Substitutions in a nanobody against a Morganellaceae carrier domain-containing protein

A methionine, flexible and nonpolar, projected from a helix in the middle of the modelled binding site on this carrier domain-containing protein from Morganellaceae. Each outcome below, like each structure, reflects how a computer model saw the interface, and nothing was measured in a laboratory.

Target sequence: MKDLETIAKEIREFIENNISVFDDEIELLDDTNIFTSGLVNSLFAMRLLCFIEEKCAVTIPDEYIERENFVSINAMLELINKIRG

Starting nanobody: EVQLLESGGGEVQPGGSLRLSCAASGFTFSSSAMHWYRQAPGKQREWVSTILEDGFIAYASSVKGRFTISRDNAKNTLYLQMSSLRAEDTAVYYCAKPVDNFSLWNDPLYWGQGTLVTVKP

Predicted starting complex, target first:
Amino acid sequence: MKDLETIAKEIREFIENNISVFDDEIELLDDTNIFTSGLVNSLFAMRLLCFIEEKCAVTIPDEYIERENFVSINAMLELINKIRG
Amino acid sequence: EVQLLESGGGEVQPGGSLRLSCAASGFTFSSSAMHWYRQAPGKQREWVSTILEDGFIAYASSVKGRFTISRDNAKNTLYLQMSSLRAEDTAVYYCAKPVDNFSLWNDPLYWGQGTLVTVKP
């Protein structure tokens, strides 16, 4: 089972690889809301869902497929921790 | 004006298959994400699958491996191929389009009228 620090790094890299590099004034912190900050569009959450399931070898229950669980790196770490127990 | 019309629903035995279609008009179909949702009797409408304009696809865990979403941009048509159907798949299935391509939650969606799928023993 991957530790949360490794998962956070992988999620961060995934988000950074899918944002525009032309706005280097925007900083992605662990609590940055990636949708309201404009870093990514809200449909990016579907890509995050698949990424997390693949990299963490988990199945996200349908009832947890909600915006609040994908808005930030910290939110996704909380989601993963909740799923794993 | 956005119009979405679902078809292909019906009765089927457990283990059976159906293909749903959604005819779309009133927008540039090829540039839009498209969703399938479903609503079982007495339950809230739930997300089933999404296909993005670039072909990226996601599924709810309850249907993964059994349902296949696809689109035909030349025909402005969204599809859901359903296989290995179970009683719990009984629902009205809705085609949906986001109001714009960067909205998923908390934003309005355009909905079709739905097509009923019934899985009976």

Residues are numbered sequentially along each chain, without an antibody numbering scheme. At the start, the methionine, target Met46, lay against binder Trp47, Thr50, Phe56, Ala58 and Trp105. Elsewhere in the site, the target offered nonpolar Leu43 and charged Arg47, Glu53 and Asp62. Each mutant was made from the running best and compared with it, and only improvements were carried forward.

Mutant 1. The CDR2 substitution A58F lowered predicted affinity. The alanine's methyl group had rested on target Met46, whereas the phenylalanine mutant could not be placed reliably on the target. There was probably too little room for a ring.

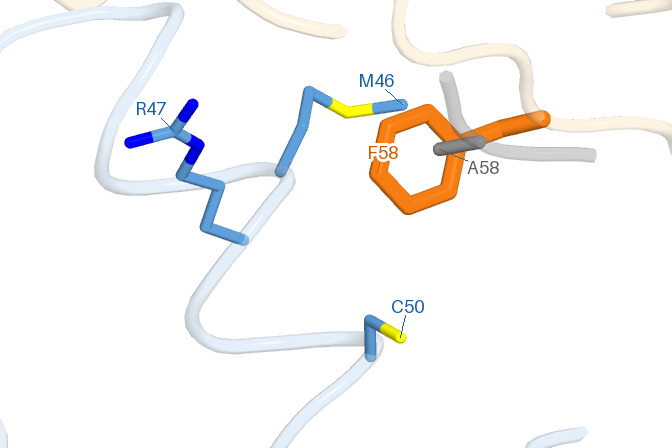
A58F with target Met46, Arg47 and Cys50, showing the old side chain in gray, the new one in orange and target residues in blue. These views use one predicted model apiece and draw its polar contacts as dashes; the discussion ignores those that don't recur across predictions.

Mutant 2. With D54F, also in CDR2, predicted affinity was lower. Asp54 had formed a salt bridge with target Arg47, which uncharged phenylalanine cannot do. No dependable binding arrangement emerged, suggesting that the charge pair helped position the loop.

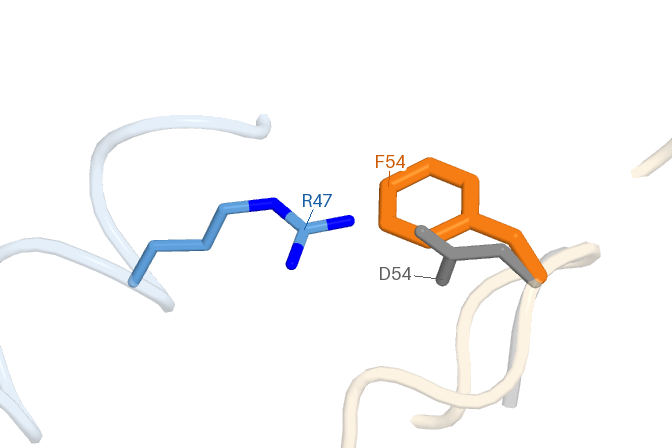
D54F with target Arg47, the mutant overlaid on the earlier design's pose.

Mutant 3. Predicted affinity increased with F102N in CDR3, and this mutant became the running best. Phe102 had leaned on target Asn41 and made a backbone hydrogen bond to Ser42, while the asparagine held no consistent contact. The contacts did not explain the gain, although a smaller, polar residue may have let the loop settle differently.

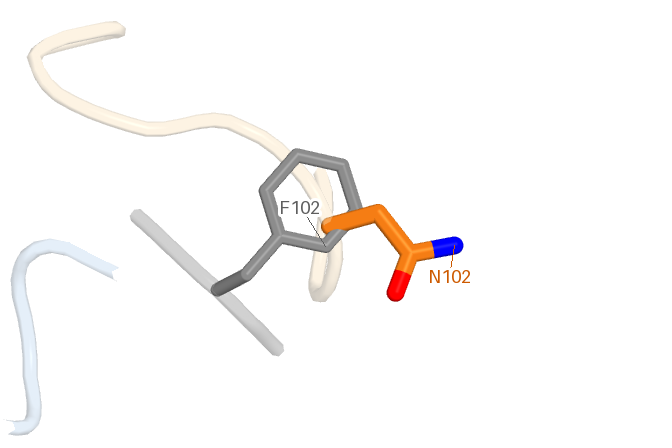
F102N, with the previous binder overlaid on the new pose.

Mutant 4. W105L in CDR3 decreased predicted affinity. In the running best, Trp105 now lay against only target Arg67, whereas leucine reached Ala45 and Met46 as well. Touching more residues was not enough, perhaps because leucine lacks the broad aromatic face that suits an arginine neighbor.

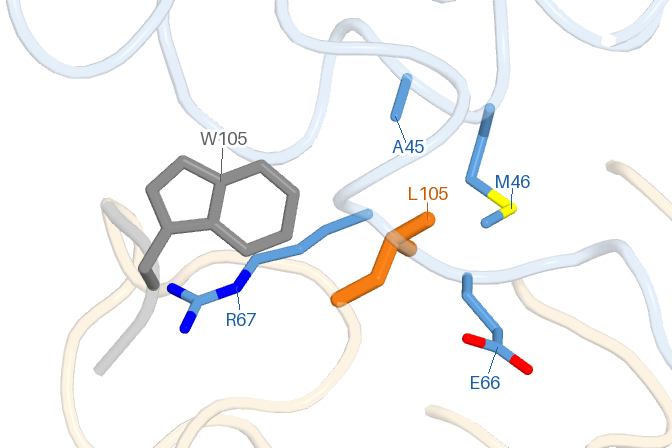
W105L with target Ala45, Met46, Glu66 and Arg67, the previous binder overlaid on the new pose.

Mutant 5. The CDR2 mutant I57K had higher predicted affinity, and the lysine joined Asn102 in the running best. Both old and new side chains merely grazed target Cys50, and binder Ser61 lost a hydrogen bond to the backbone of target Ile60. Neither observation accounted for the improvement. Lysine may simply have suited a position near solvent.

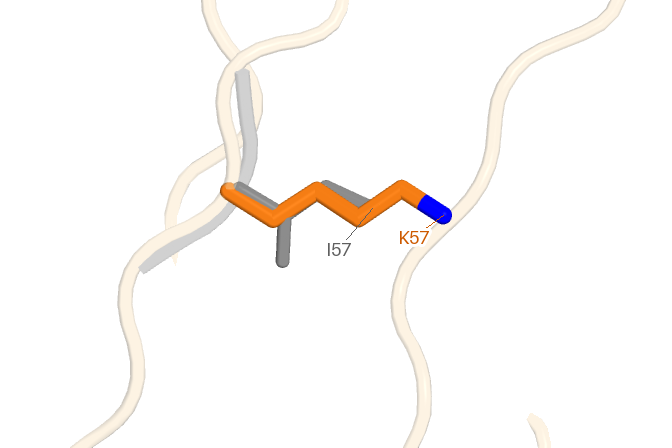
Close-up of I57K in the binder.

Mutant 6. L52A in CDR2 made predicted affinity far lower. Leu52 had packed against target Leu43 and Arg47, and with alanine the model found no convincing fit. A methyl group was probably too short to reach the leucine and the hydrocarbon stem of the arginine.

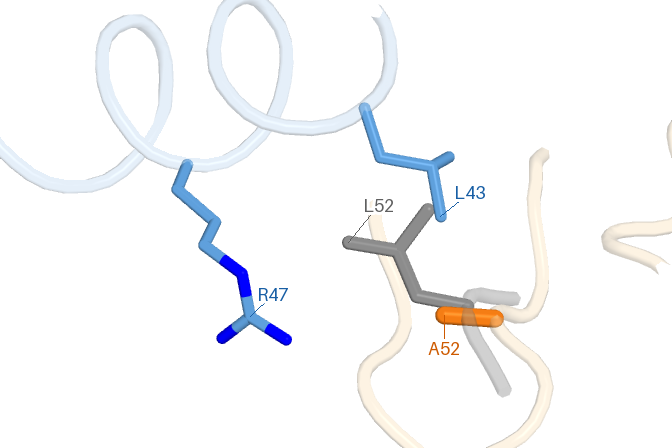
L52A with target Leu43 and Arg47.

Mutant 7. Predicted affinity decreased with T50V in CDR2. Threonine and valine are similar in shape, and both contacted target Met46. Binder Ala58, however, lost its contact with that methionine, while binder Leu104 gained target Ala45 and Arg67. Exchanging a hydroxyl for a methyl may have disturbed the fit around Met46.

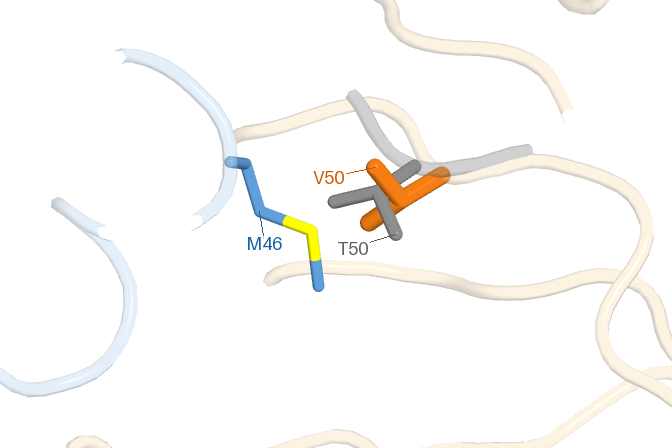
T50V with target Met46.

Mutant 8. For L52I in CDR2, predicted affinity was lower. Isoleucine only brushed target Leu43 and Arg47, where leucine had packed. Binder Trp105 also lost target Arg67, although binder Leu104 picked up that residue and Ala45. Together with L52A, this suggested that the position needed leucine's particular shape, with its branch farther from the backbone.

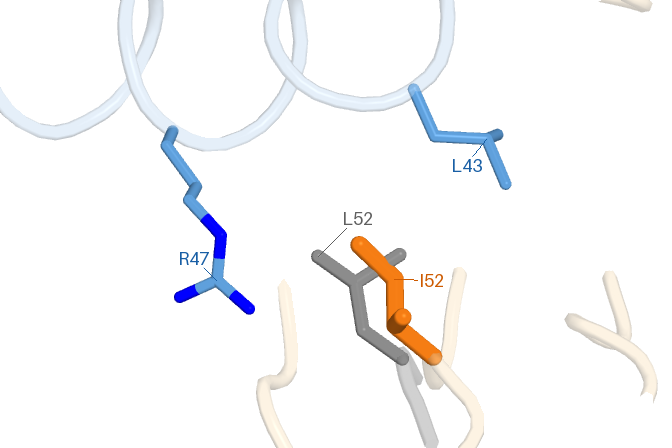
L52I with target Leu43 and Arg47.

Mutant 9. The CDR2 substitution F56Y sharply decreased predicted affinity. Phe56 had covered target Met46, Arg47 and Cys50, but the tyrosine mutant's placement was uncertain. The added hydroxyl may have been crowded, or buried without a hydrogen-bonding partner.

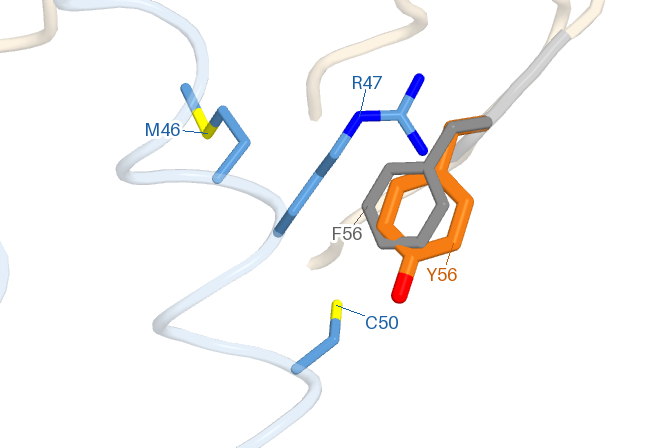
F56Y with target Met46, Arg47 and Cys50.

Mutant 10. H35F in CDR1 increased predicted affinity and was carried forward with Lys57 and Asn102. Histidine had scarcely reached target Leu43 and Met46, whereas phenylalanine packed against both, a plausible benefit of matching a nonpolar ring to a nonpolar patch. In CDR3, binder Asn101 gained contact with target Asn41 and a hydrogen bond between its backbone and that of Ser42. Binder Leu104 also met target Ala45.

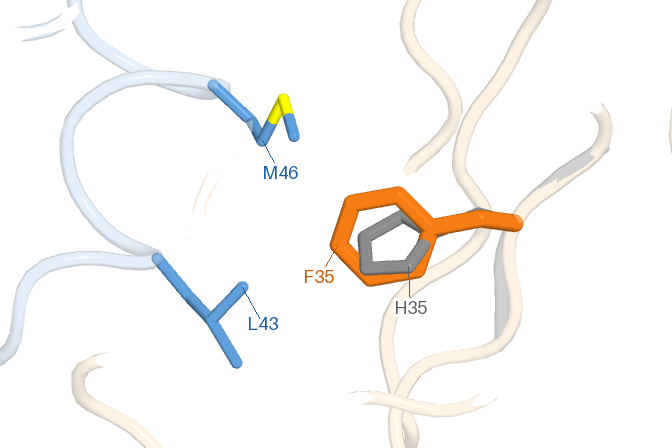
H35F with target Leu43 and Met46.

Mutant 11. With L104F in CDR3, predicted affinity was much lower. Leu104 had nestled among target Ser42, Leu43, Ala45 and Arg67. Phenylalanine lay on Leu43 and Met46 and made a backbone hydrogen bond to Ser42. Meanwhile, binder Phe35 lost Met46, and binder Asn101 lost its links to Asn41 and Ser42, so the ring appeared to make its contacts at its neighbors' expense.

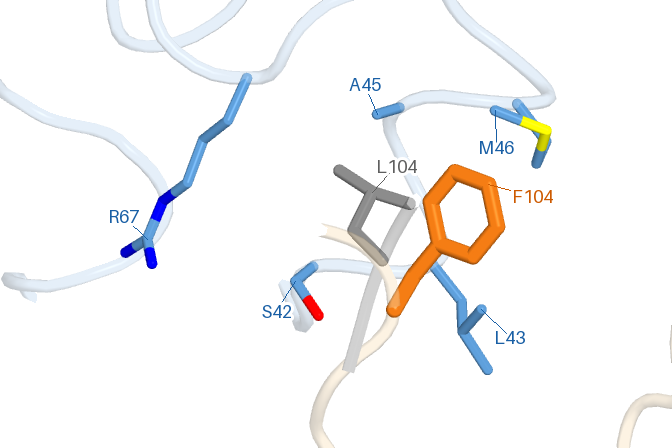
L104F with target Ser42, Leu43, Ala45, Met46 and Arg67.

Mutant 12. W105L, repeated in the current running best, greatly decreased predicted affinity. By now Trp105 spanned target Ala45, Met46, Ile65, Glu66, Arg67 and Phe70, of which leucine kept only Met46 and Ile65. Binder Ala33, Phe35 and Asn101 also lost contacts, and new backbone hydrogen bonds from binder Asn102 and Ser103 to target Ser42 did not compensate. The penalty exceeded that in mutant 4, probably because the tryptophan now supported more of the interface.

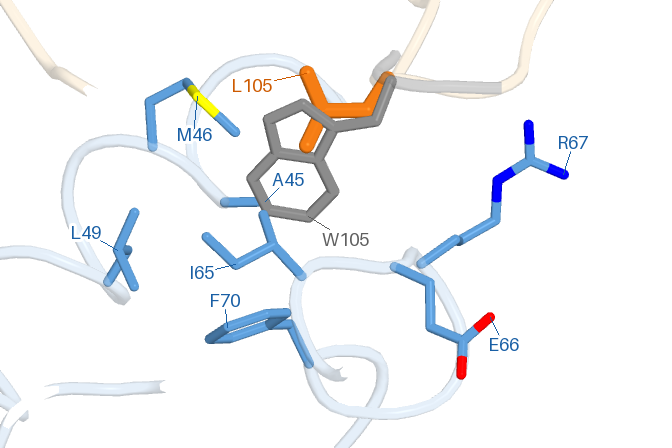
W105L with target Ala45, Met46, Leu49, Ile65, Glu66, Arg67 and Phe70.

Mutant 13. Predicted affinity was lower after N102T in CDR3. In the running best, Asn102 made a hydrogen bond to target Ser42 and a backbone hydrogen bond to Arg67. Threonine made backbone hydrogen bonds to both, but neighboring Asn101 lost its contact with target Asn41 and its backbone bond to Ser42. Asparagine seemed to suit the loop's shape better than either threonine or the original phenylalanine.

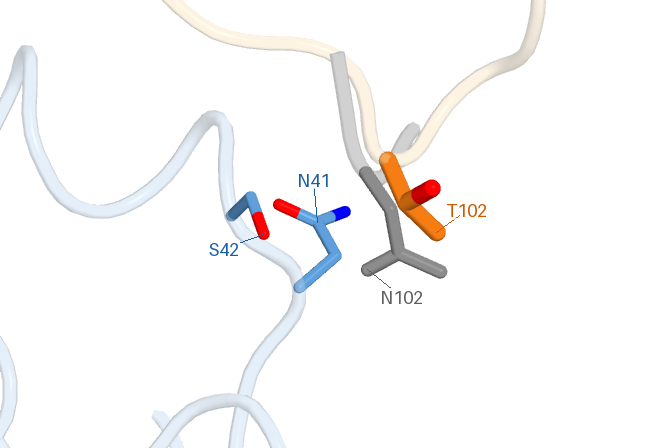
N102T with target Asn41 and Ser42.

Mutant 14. F56V in CDR2 gave far lower predicted affinity. The phenyl ring had rested on target Arg47 and Cys50, which the shorter valine hardly reached. Binder Glu46 was no longer close to the like-charged target Asp62, but any relief was apparently outweighed by the lost packing.

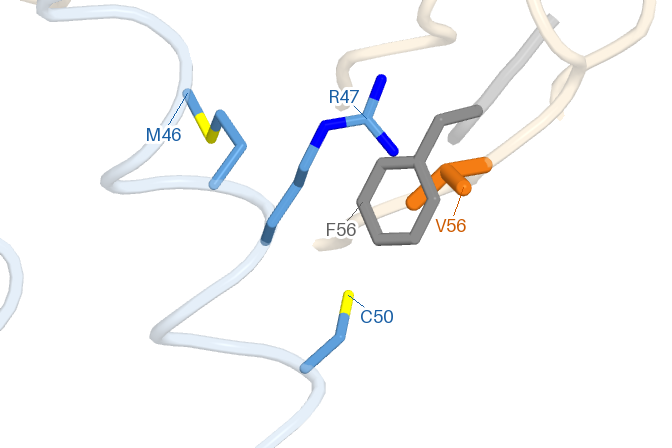
F56V with target Met46, Arg47 and Cys50.

Mutant 15. In the CDR3 mutant L104W, predicted affinity decreased. Tryptophan kept target Ser42, Leu43 and Ala45, exchanged Arg67 for Met46 and Ile65, and added a backbone hydrogen bond to Ser42. Binder Asn102 gained target Asn41, but binder Ala33, Phe35 and Asn101 lost Leu43, Met46 and Asn41, respectively. Both aromatic replacements seemed to displace their neighbors, though tryptophan's wider coverage may have softened the cost.

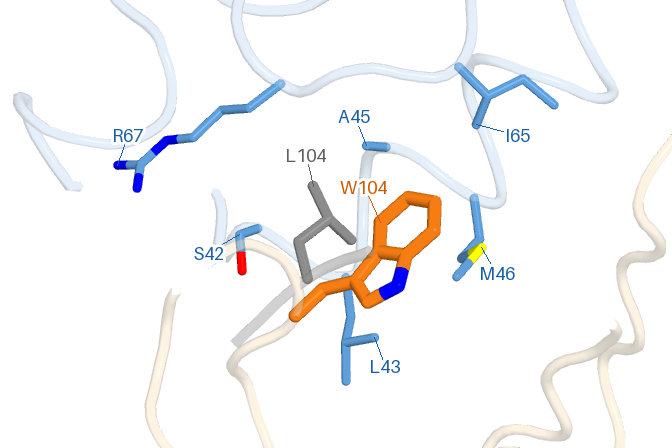
L104W with target Ser42, Leu43, Ala45, Met46, Ile65 and Arg67.

Mutant 16. F56E in CDR2 caused a large decrease in predicted affinity. Glutamate stayed against target Arg47 and formed a salt bridge with it, but gave up Cys50. Binder Phe35 lost target Met46, and binder Asn102 traded its backbone hydrogen bond to Arg67 for one to Ser42. Taken with the tyrosine and valine mutants, this pointed to a need for a wholly nonpolar ring, even beside a positive charge.

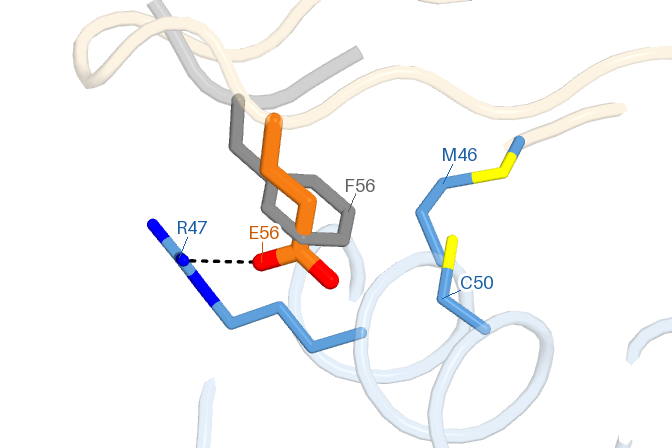
F56E with target Met46, Arg47 and Cys50.

The best design overall was mutant 10, which combined H35F, I57K and F102N. Its predicted affinity was far higher than that of the start, and its interface was modelled with moderate confidence.

Final nanobody: EVQLLESGGGEVQPGGSLRLSCAASGFTFSSSAMFWYRQAPGKQREWVSTILEDGFKAYASSVKGRFTISRDNAKNTLYLQMSSLRAEDTAVYYCAKPVDNNSLWNDPLYWGQGTLVTVKP

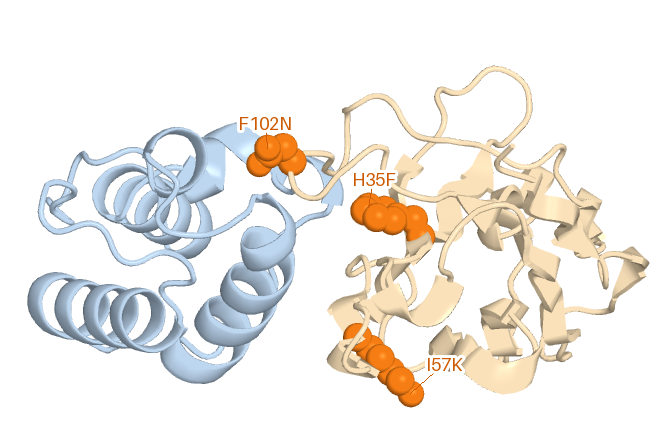
The whole final complex, with the target in pale blue, the binder in pale orange and the side chains changed by H35F, I57K and F102N as orange spheres.

For this target, the predictions favored closely fitted nonpolar side chains along the helix bearing Met46. Binder Phe35 covered target Leu43 and Met46, Leu52 and Phe56 lay against target Arg47, and Leu104 and the broad ring of Trp105 reached from the helix to target Arg67. Beside Met46, small Ala58 and polar Thr50 fared better than their replacements. Binder Trp47, Ser61, Ser62, Lys64 and Asp107 also contacted the target but were never varied.

Around this core, the predictions favored polar binder residues: Asp54 to pair with target Arg47, lysine at position 57, and asparagine at 102 near target Ser42. They disfavored shortening or reshaping Leu52, shrinking Trp105, replacing Phe56 with a smaller or more polar residue, and placing aromatic rings at 54, 58, 102 or 104. An added contact or salt bridge was generally a poor trade when it cost the neighboring residues their packing.